Side-chain swaps in a nanobody against a CBS domain-containing protein

The surface this nanobody covers combines a loop, parts of neighbouring strands and one face of a helix, with hydrophobic side chains lying among acidic ones. It belongs to a CBS domain-containing protein from Rhodospirillales, and the sequence shown may be just one domain.

Target sequence: MLISGVLAYKGHKIYEISPGASLREAASLLLEKNIGAVICSDGSGGIVGILSERDIARAFARMGTDMIALSVADAMSRDVVACAADDHVEEILEIMTETRCRHIPVVKDGEVLGLVSIGDLVKASKRST

Starting nanobody: QVQLVESGGGLVQAGGSLRLSCAASGRTLSRFDMAWFRQAPGKEREFVAAVYRFIGTEYADSVKGRFTISRDNAKNTVFLQMNSLKPEDTAVYYCAAFWFTLNSVSEDTAYYWGQGTQVTVSS

The predicted pose of the binder on its target:
Amino acid sequence: MLISGVLAYKGHKIYEISPGASLREAASLLLEKNIGAVICSDGSGGIVGILSERDIARAFARMGTDMIALSVADAMSRDVVACAADDHVEEILEIMTETRCRHIPVVKDGEVLGLVSIGDLVKASKRST
Amino acid sequence: QVQLVESGGGLVQAGGSLRLSCAASGRTLSRFDMAWFRQAPGKEREFVAAVYRFIGTEYADSVKGRFTISRDNAKNTVFLQMNSLKPEDTAVYYCAAFWFTLNSVSEDTAYYWGQGTQVTVSS
Repeated sequence: MLISGVLAYKGHKIYEISPGASLREAASLLLEKNIGAVICSDGSGGIVGILSERDIARAFARMGTDMIALSVADAMSRDVVACAADDHVEEILEIMTETRCRHIPVVKDGEVLGLVSIGDLVKASKRST
Repeated sequence: QVQLVESGGGLVQAGGSLRLSCAASGRTLSRFDMAWFRQAPGKEREFVAAVYRFIGTEYADSVKGRFTISRDNAKNTVFLQMNSLKPEDTAVYYCAAFWFTLNSVSEDTAYYWGQGTQVTVSS
């Protein structure tokens, strides 16, 4: 099964947040859209990071209530591993395991097509024939 | 699970050319961003060139116009064509592999490294 098939199932909606936004704003967006991570973009059209629920939990564990003063930029993952729509689900699952990334953007010609989670890929791999 | 092996190094006079090769086994290089780094005696390892799946190619300023990075996915090999060589290009040259990235590569994000090949440029 290809990553393009996963995007067809989950949809192509891309949610973004500014690195200057607060962690509370990020948490609200994740909750409102029922998603585990968002792409961080500075408005230049490029991805500068990914912020996940796990990143927010780590910020709280590290700083307690002082995390309220942190921005998205302070907590986001900056080393963004990517995949293509024609990559195989099983291969991307291996990458997620090796890199410990739970979310990977899907790109084509420098453009982001979507964001896939390990849960999305596990679900897709179980439907594979 | 990827083994990278560099070759093509050696002794060359200033103004000469060399072509370095980086062959991979275990996994196809088409899934990686690839780069060359070099380390001269007594200096830190420095970036030379990269070929990316999503971004194109990138060169250090010191080698722009003289070096060309390329890949041949059929041969599972990355090349560094080095022209107009200077004594300051003398170094051990390393091939490195990275998962696909949207940002420029760095030494700290390399997933696999080769063992290196010596390039010596004499006057």

Residues are numbered sequentially along each chain, not by an antibody scheme. The structures and binding effects here are computed, so treat them as plausible estimates rather than measurements. Each mutant is made from and compared with the baseline, the best design so far, which at first is the starting nanobody.

1. Binder Arg53, in CDR2, forms salt bridges with target Asp86 and Asp87. What does swapping Arg53 to Lys do? Prediction: Computed binding goes down, and Arg stays. The mutant cannot be placed reliably on the target, so its contacts are unknown. Lysine keeps the positive charge, which suggests that arginine's longer reach or broad guanidinium group also matters.

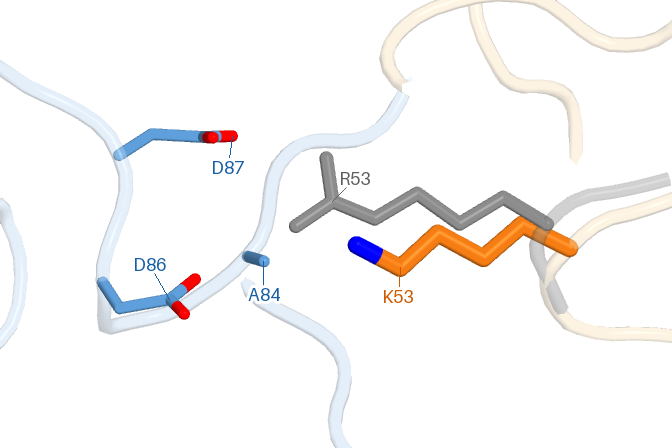
Arg53 to Lys, with the old side chain gray, the new one orange, and target Ala84, Asp86 and Asp87 blue. These views use one predicted model apiece and draw its polar contacts as dashes; only those that persist from model to model count as bonds in the text.

2. In CDR3, binder Tyr111 has no lasting contact with the target. How does Tyr111 to Asn fare? Prediction: The swap lowers computed binding and is dropped. No clear binding arrangement emerges, and the contacts do not explain the loss. A small polar amide may support the CDR3 loop less well than the ring does.

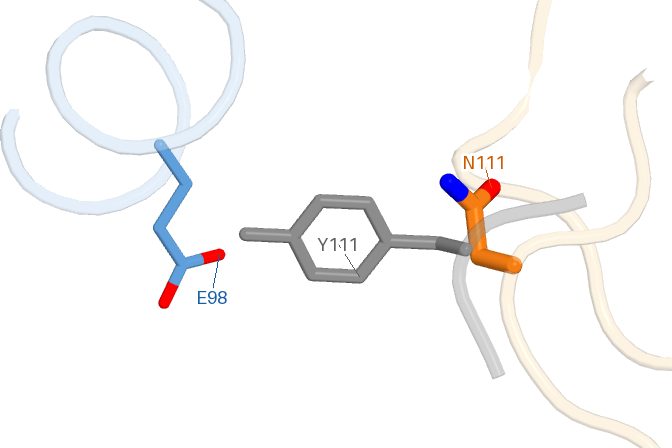
Tyr111 to Asn, shown with target Glu98.

3. Threonine offers a hydroxyl on a short, branched side chain. What follows from Tyr111 to Thr, at the same binder position without a regular target partner? Prediction: Computed binding falls, so the baseline stands. The mutant's placement is uncertain. A hydroxyl alone seems unable to replace tyrosine, perhaps because so much nonpolar surface is removed.

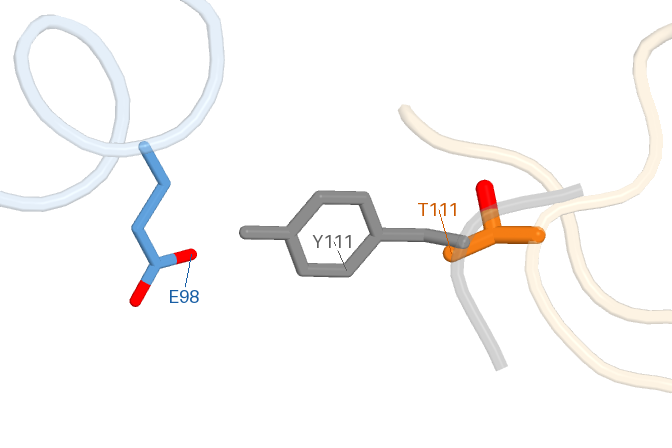
Tyr111 to Thr, with target Glu98 in view.

4. Tryptophan is aromatic and larger than binder Tyr111, which lacks a firm hold on the target. What is the effect of Tyr111 to Trp? Prediction: Computed binding goes down, and Tyr is kept. There is no dependable model of this complex. Aromatic character is apparently insufficient, and the double ring may be too bulky here.

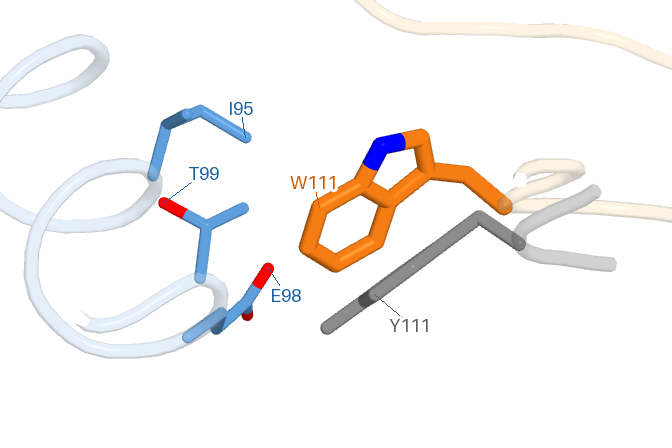
Tyr111 to Trp, alongside target Ile95, Glu98 and Thr99.

5. Binder Phe54, in CDR2, rests against target Ala82, Cys83, Ala84 and Val107. What happens with Phe54 to Met? Prediction: This mutant has lower computed binding and is set aside. Where it sits is unresolved. Methionine is hydrophobic too, but its flexible chain probably covers this patch less well than a rigid, flat ring.

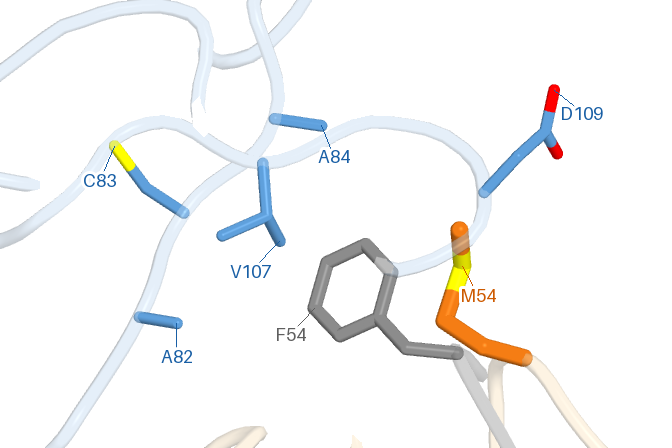
Phe54 to Met, with target Ala82, Cys83, Ala84, Val107 and Asp109.

6. Leucine would bring a branched hydrocarbon to the same target patch, Ala82 through Ala84 plus Val107. How does the binder respond to Phe54 to Leu? Prediction: Computed binding drops, leaving Phe in place. The new contacts cannot be read with confidence. The smaller leucine may fail to span both the target loop and the adjacent strand.

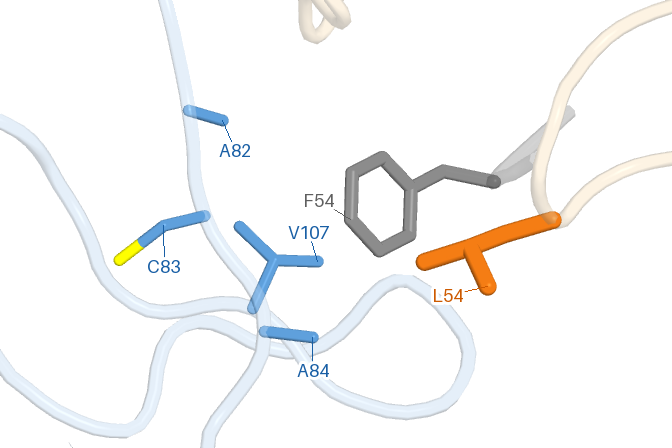
Phe54 to Leu, beside target Ala82, Cys83, Ala84 and Val107.

7. Phe54 to Tyr adds a hydroxyl to the binder ring that lies on target Ala82, Cys83, Ala84 and Val107. Which way does binding move? Prediction: Computed binding moves down, and the swap is discarded. The mutant finds no convincing position. Its hydroxyl might crowd the patch or be buried without a hydrogen-bond partner.

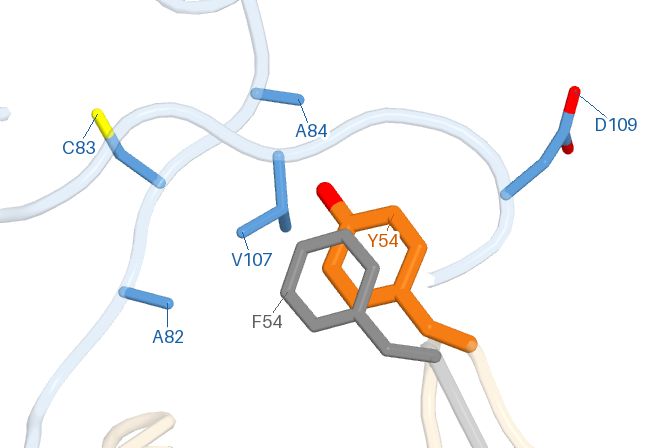
Phe54 to Tyr, overlaid on the earlier design's pose, with target Ala82, Cys83, Ala84, Val107 and Asp109.

8. Binder Arg27, in CDR1, makes salt bridges to Glu94 and Glu98 on the target helix. What comes of Arg27 to Tyr? Prediction: Computed binding declines, so Arg remains. The modelled complex is too uncertain to interpret, but neutral tyrosine cannot form salt bridges, and lost attraction to the acidic helix is a likely cause.

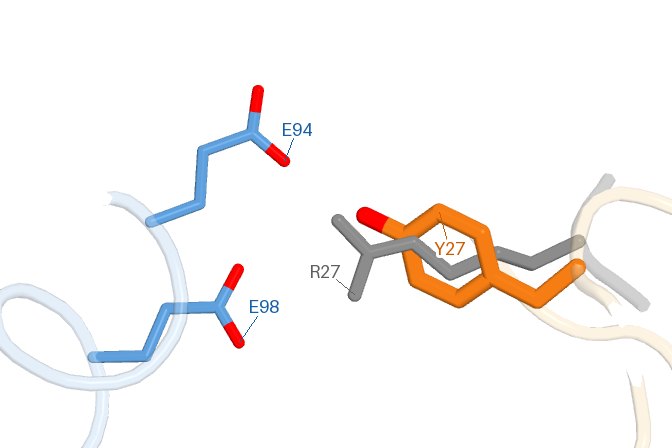
Arg27 to Tyr, shown with target Glu94 and Glu98.

9. The backbone of binder Phe100, in CDR3, hydrogen-bonds to the backbone of target Ala82. What does Phe100 to His change? Prediction: Computed binding goes up, and this mutant becomes the baseline. His100 keeps the backbone bond. Elsewhere, binder Asn103 gains a hydrogen bond to the backbone of target Val80, while binder Arg31 loses its salt bridge to target Glu91. A smaller, more polar ring may let CDR3 settle better along the target loop.

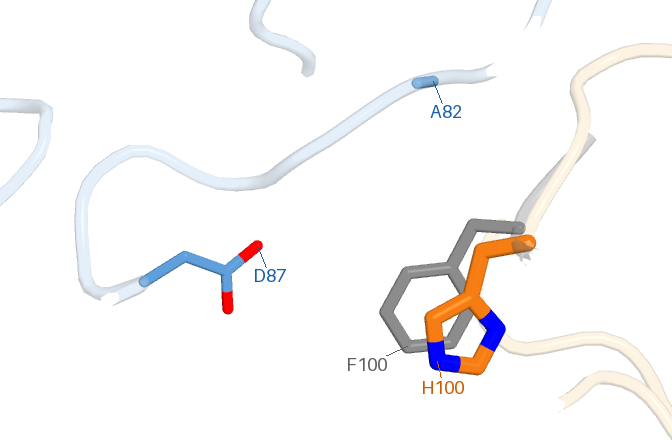
Phe100 to His, with target Ala82 and Asp87.

10. In this baseline, binder Arg53 still pairs with target Asp86 and Asp87. How does Arg53 to Phe turn out? Prediction: Computed binding falls sharply, and Arg is retained. No trustworthy placement is found. The swap presumably removes the charge pairing and presents a nonpolar ring to carboxylates that prefer water or a positive partner.

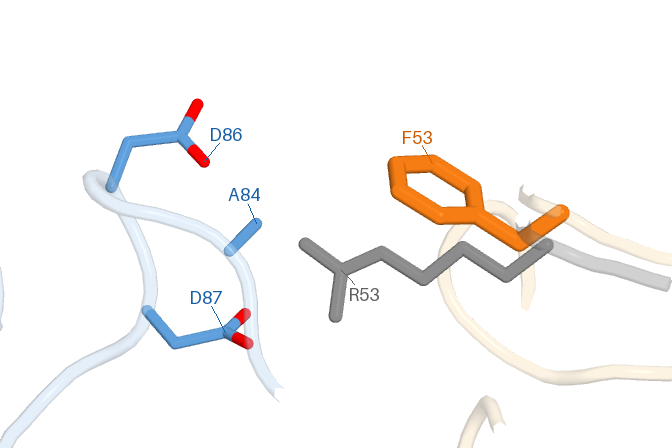
Arg53 to Phe, beside target Ala84, Asp86 and Asp87.

11. Binder Tyr111 now just grazes target Glu98. What results from Tyr111 to Leu? Prediction: Computed binding is essentially unchanged, and the baseline keeps Tyr. Leu111 has no persistent target contact, although binder Arg31 gains packing against target Glu91 and binder Thr101 gains a hydrogen bond to the backbone of target Val80. Moderate nonpolar bulk may be enough here, though Asn, Thr and Trp are judged against a different baseline.

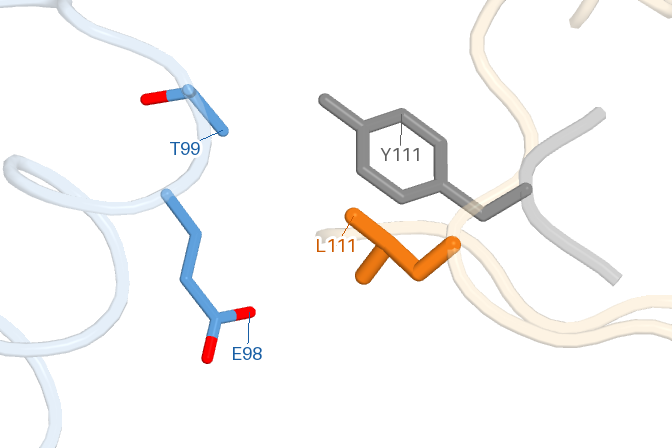
Tyr111 to Leu, with target Glu98 and Thr99.

12. Binder His100 meets target Ala82 through a hydrogen bond between their backbones. Where does His100 to Met lead? Prediction: It takes computed binding down, so His stays. The mutant's position is in doubt. Methionine could make the same backbone bond, so the side chain seems to matter indirectly, perhaps because a compact ring steadies the loop better than a flexible chain.

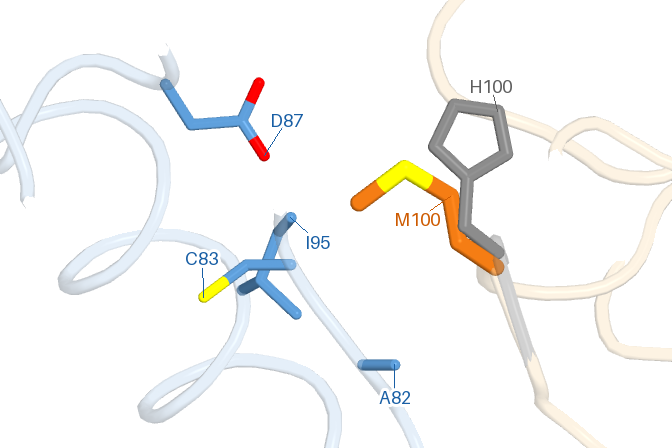
His100 to Met, among target Ala82, Cys83, Asp87 and Ile95.

13. Binder Asn103, in CDR3, hydrogen-bonds to the backbone of target Val80. What is the effect of Asn103 to Val? Prediction: Computed binding rises, and Val103 joins His100 in the baseline. The valine nestles against target Val48 and Val80. Binder Trp99 gains packing with target Val81, binder Thr101 hydrogen-bonds to the backbone of target Val80, and binder Leu102 trades target Ile47 for Pro105. A nonpolar side chain probably suits the target valines, while Thr101 takes over the backbone bonding.

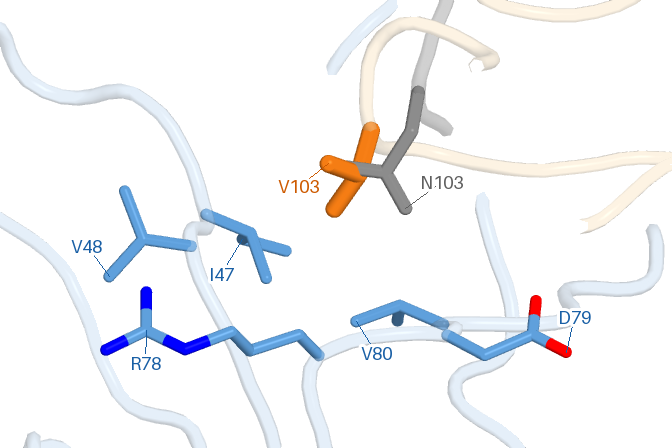
Asn103 to Val, with target Ile47, Val48, Arg78, Asp79 and Val80.

14. Binder Phe54 continues to cover target Ala82, Cys83, Ala84 and Val107. How does Phe54 to Pro compare? Prediction: There is a large drop in computed binding, and the baseline holds. The complex has no well-defined arrangement. Proline likely leaves much of the patch uncovered, and its constrained backbone may also distort CDR2.

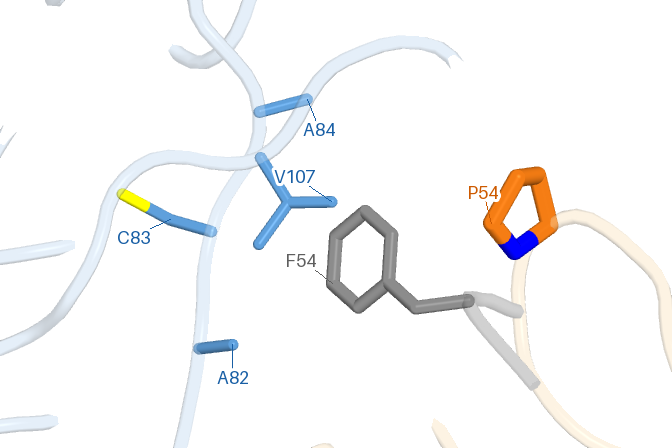
Phe54 to Pro, overlaid on the earlier design's pose, with target Ala82, Cys83, Ala84 and Val107.

15. Binder Leu102, in CDR3, shares a backbone hydrogen bond with target Val80 and fits against target Val80, Ala82, Pro105 and Val107. What does Leu102 to Arg do? Prediction: Computed binding goes far down, so Leu is kept. No reliable contacts can be assigned. Putting a long, charged side chain among these nonpolar residues probably carries a heavy cost in shedding water.

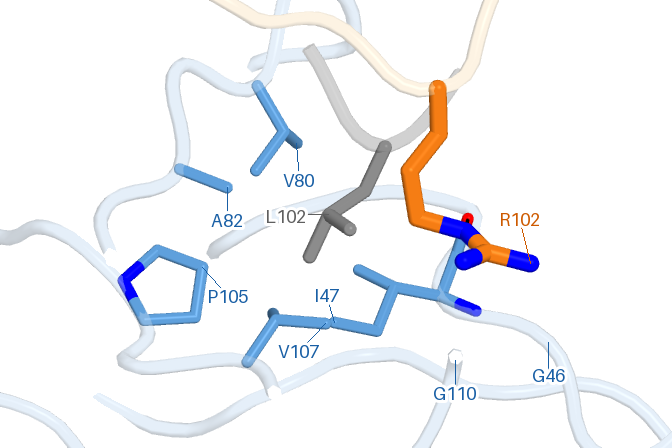
Leu102 to Arg, with target residues including Ile47, Val80, Ala82, Pro105 and Val107.

16. Binder Val103 leans on target Val48 and Val80. What happens with Val103 to Gly? Prediction: The swap sends computed binding steeply down and is not kept. How this mutant would dock is unclear. Glycine has no side chain to offer the target valines, and its flexibility may loosen the neighbouring stretch of CDR3.

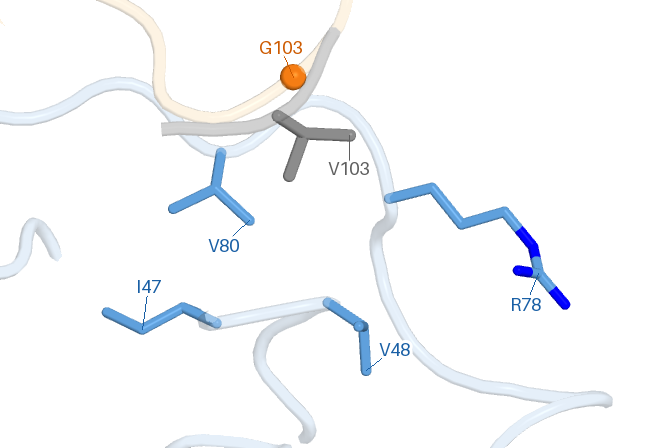
Val103 to Gly, beside target Ile47, Val48, Arg78 and Val80.

17. Isoleucine is hydrophobic and branches close to the backbone. What follows from Phe54 to Ile, where the binder touches target Ala82, Cys83, Ala84 and Val107? Prediction: Computed binding is much lower, and Phe remains. The mutant cannot be positioned with confidence. Together with Met, Leu, Tyr and Pro, this suggests that the patch favors a flat, wholly nonpolar ring.

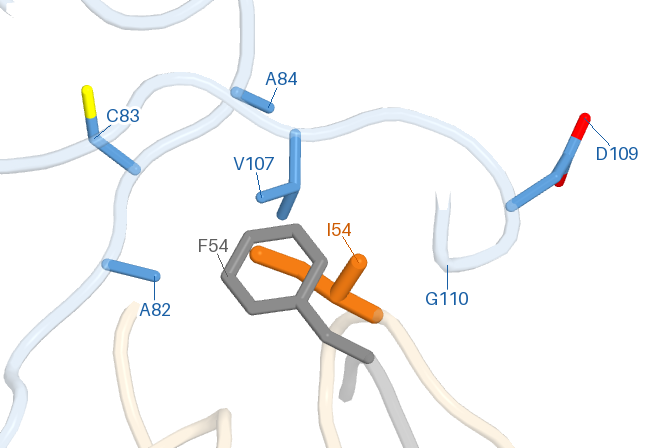
Phe54 to Ile, with target residues including Ala82, Cys83, Ala84 and Val107.

18. Binder Trp99, in CDR3, lies against target Val81, Ile95, Glu98 and Thr99. How does Trp99 to Tyr fare? Prediction: Computed binding goes up, and the swap enters the baseline. Tyr99 touches the same residues and adds a hydrogen bond to target Glu98, while binder Tyr111 gains one to target Asp79. Tyrosine plausibly matches this mixed surface, with a ring for the nonpolar part and a hydroxyl for the polar edge.

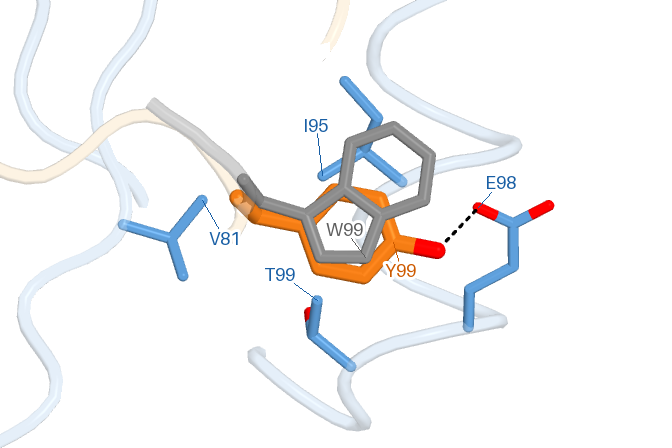
Trp99 to Tyr, with target Val81, Ile95, Glu98 and Thr99.

The best design overall carries Trp99 to Tyr, Phe100 to His and Asn103 to Val, all in CDR3. Its computed binding is far above that of the starting nanobody, although the interface is predicted with only moderate confidence.

Final nanobody: QVQLVESGGGLVQAGGSLRLSCAASGRTLSRFDMAWFRQAPGKEREFVAAVYRFIGTEYADSVKGRFTISRDNAKNTVFLQMNSLKPEDTAVYYCAAFYHTLVSVSEDTAYYWGQGTQVTVSS

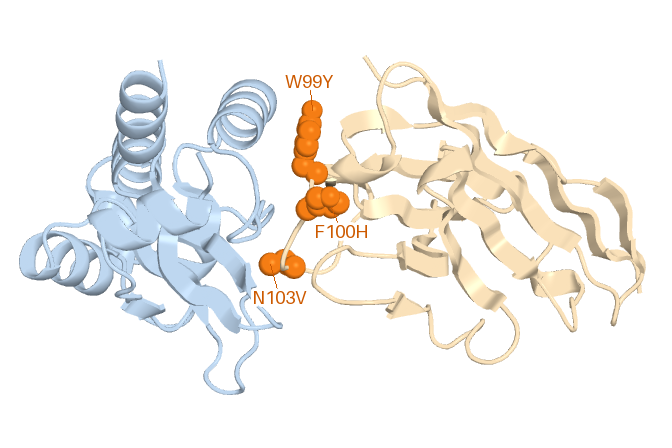
The whole final complex, with the target pale blue, the binder pale orange and the side chains that differ from the start as orange spheres.

The predictions favor a binder whose CDR3 runs along the target loop, with His100, Thr101 and Leu102 hydrogen-bonding to the target backbone at Ala82 and Val80. At binder position 100, histidine is preferred to phenylalanine or methionine. Binder positions 102 and 103 call for nonpolar side chains, with leucine facing target Val80, Ala82, Pro105 and Val107, and valine facing target Val48 and Val80. Phenylalanine at binder position 54 covers the adjoining patch better than any replacement tried, and tyrosine at 99 both packs and hydrogen-bonds against the target helix.

Around this core, the predictions favor arginines opposite acidic residues. In the final model, binder Arg27 pairs with target Glu98, binder Arg53 with target Asp87, and binder Arg31, which no swap tests, with target Glu94. Binder Thr109 and Tyr111 meet target Asp79, and Tyr111 also rests on target Thr99. Small polar side chains and tryptophan at binder position 111 lower computed binding, as do lysine at 53 and tyrosine at 27. The swaps with the largest predicted losses, and so the ones most worth avoiding, put a nonpolar ring at 53, proline or isoleucine at 54, a charged arginine at 102 or glycine at 103.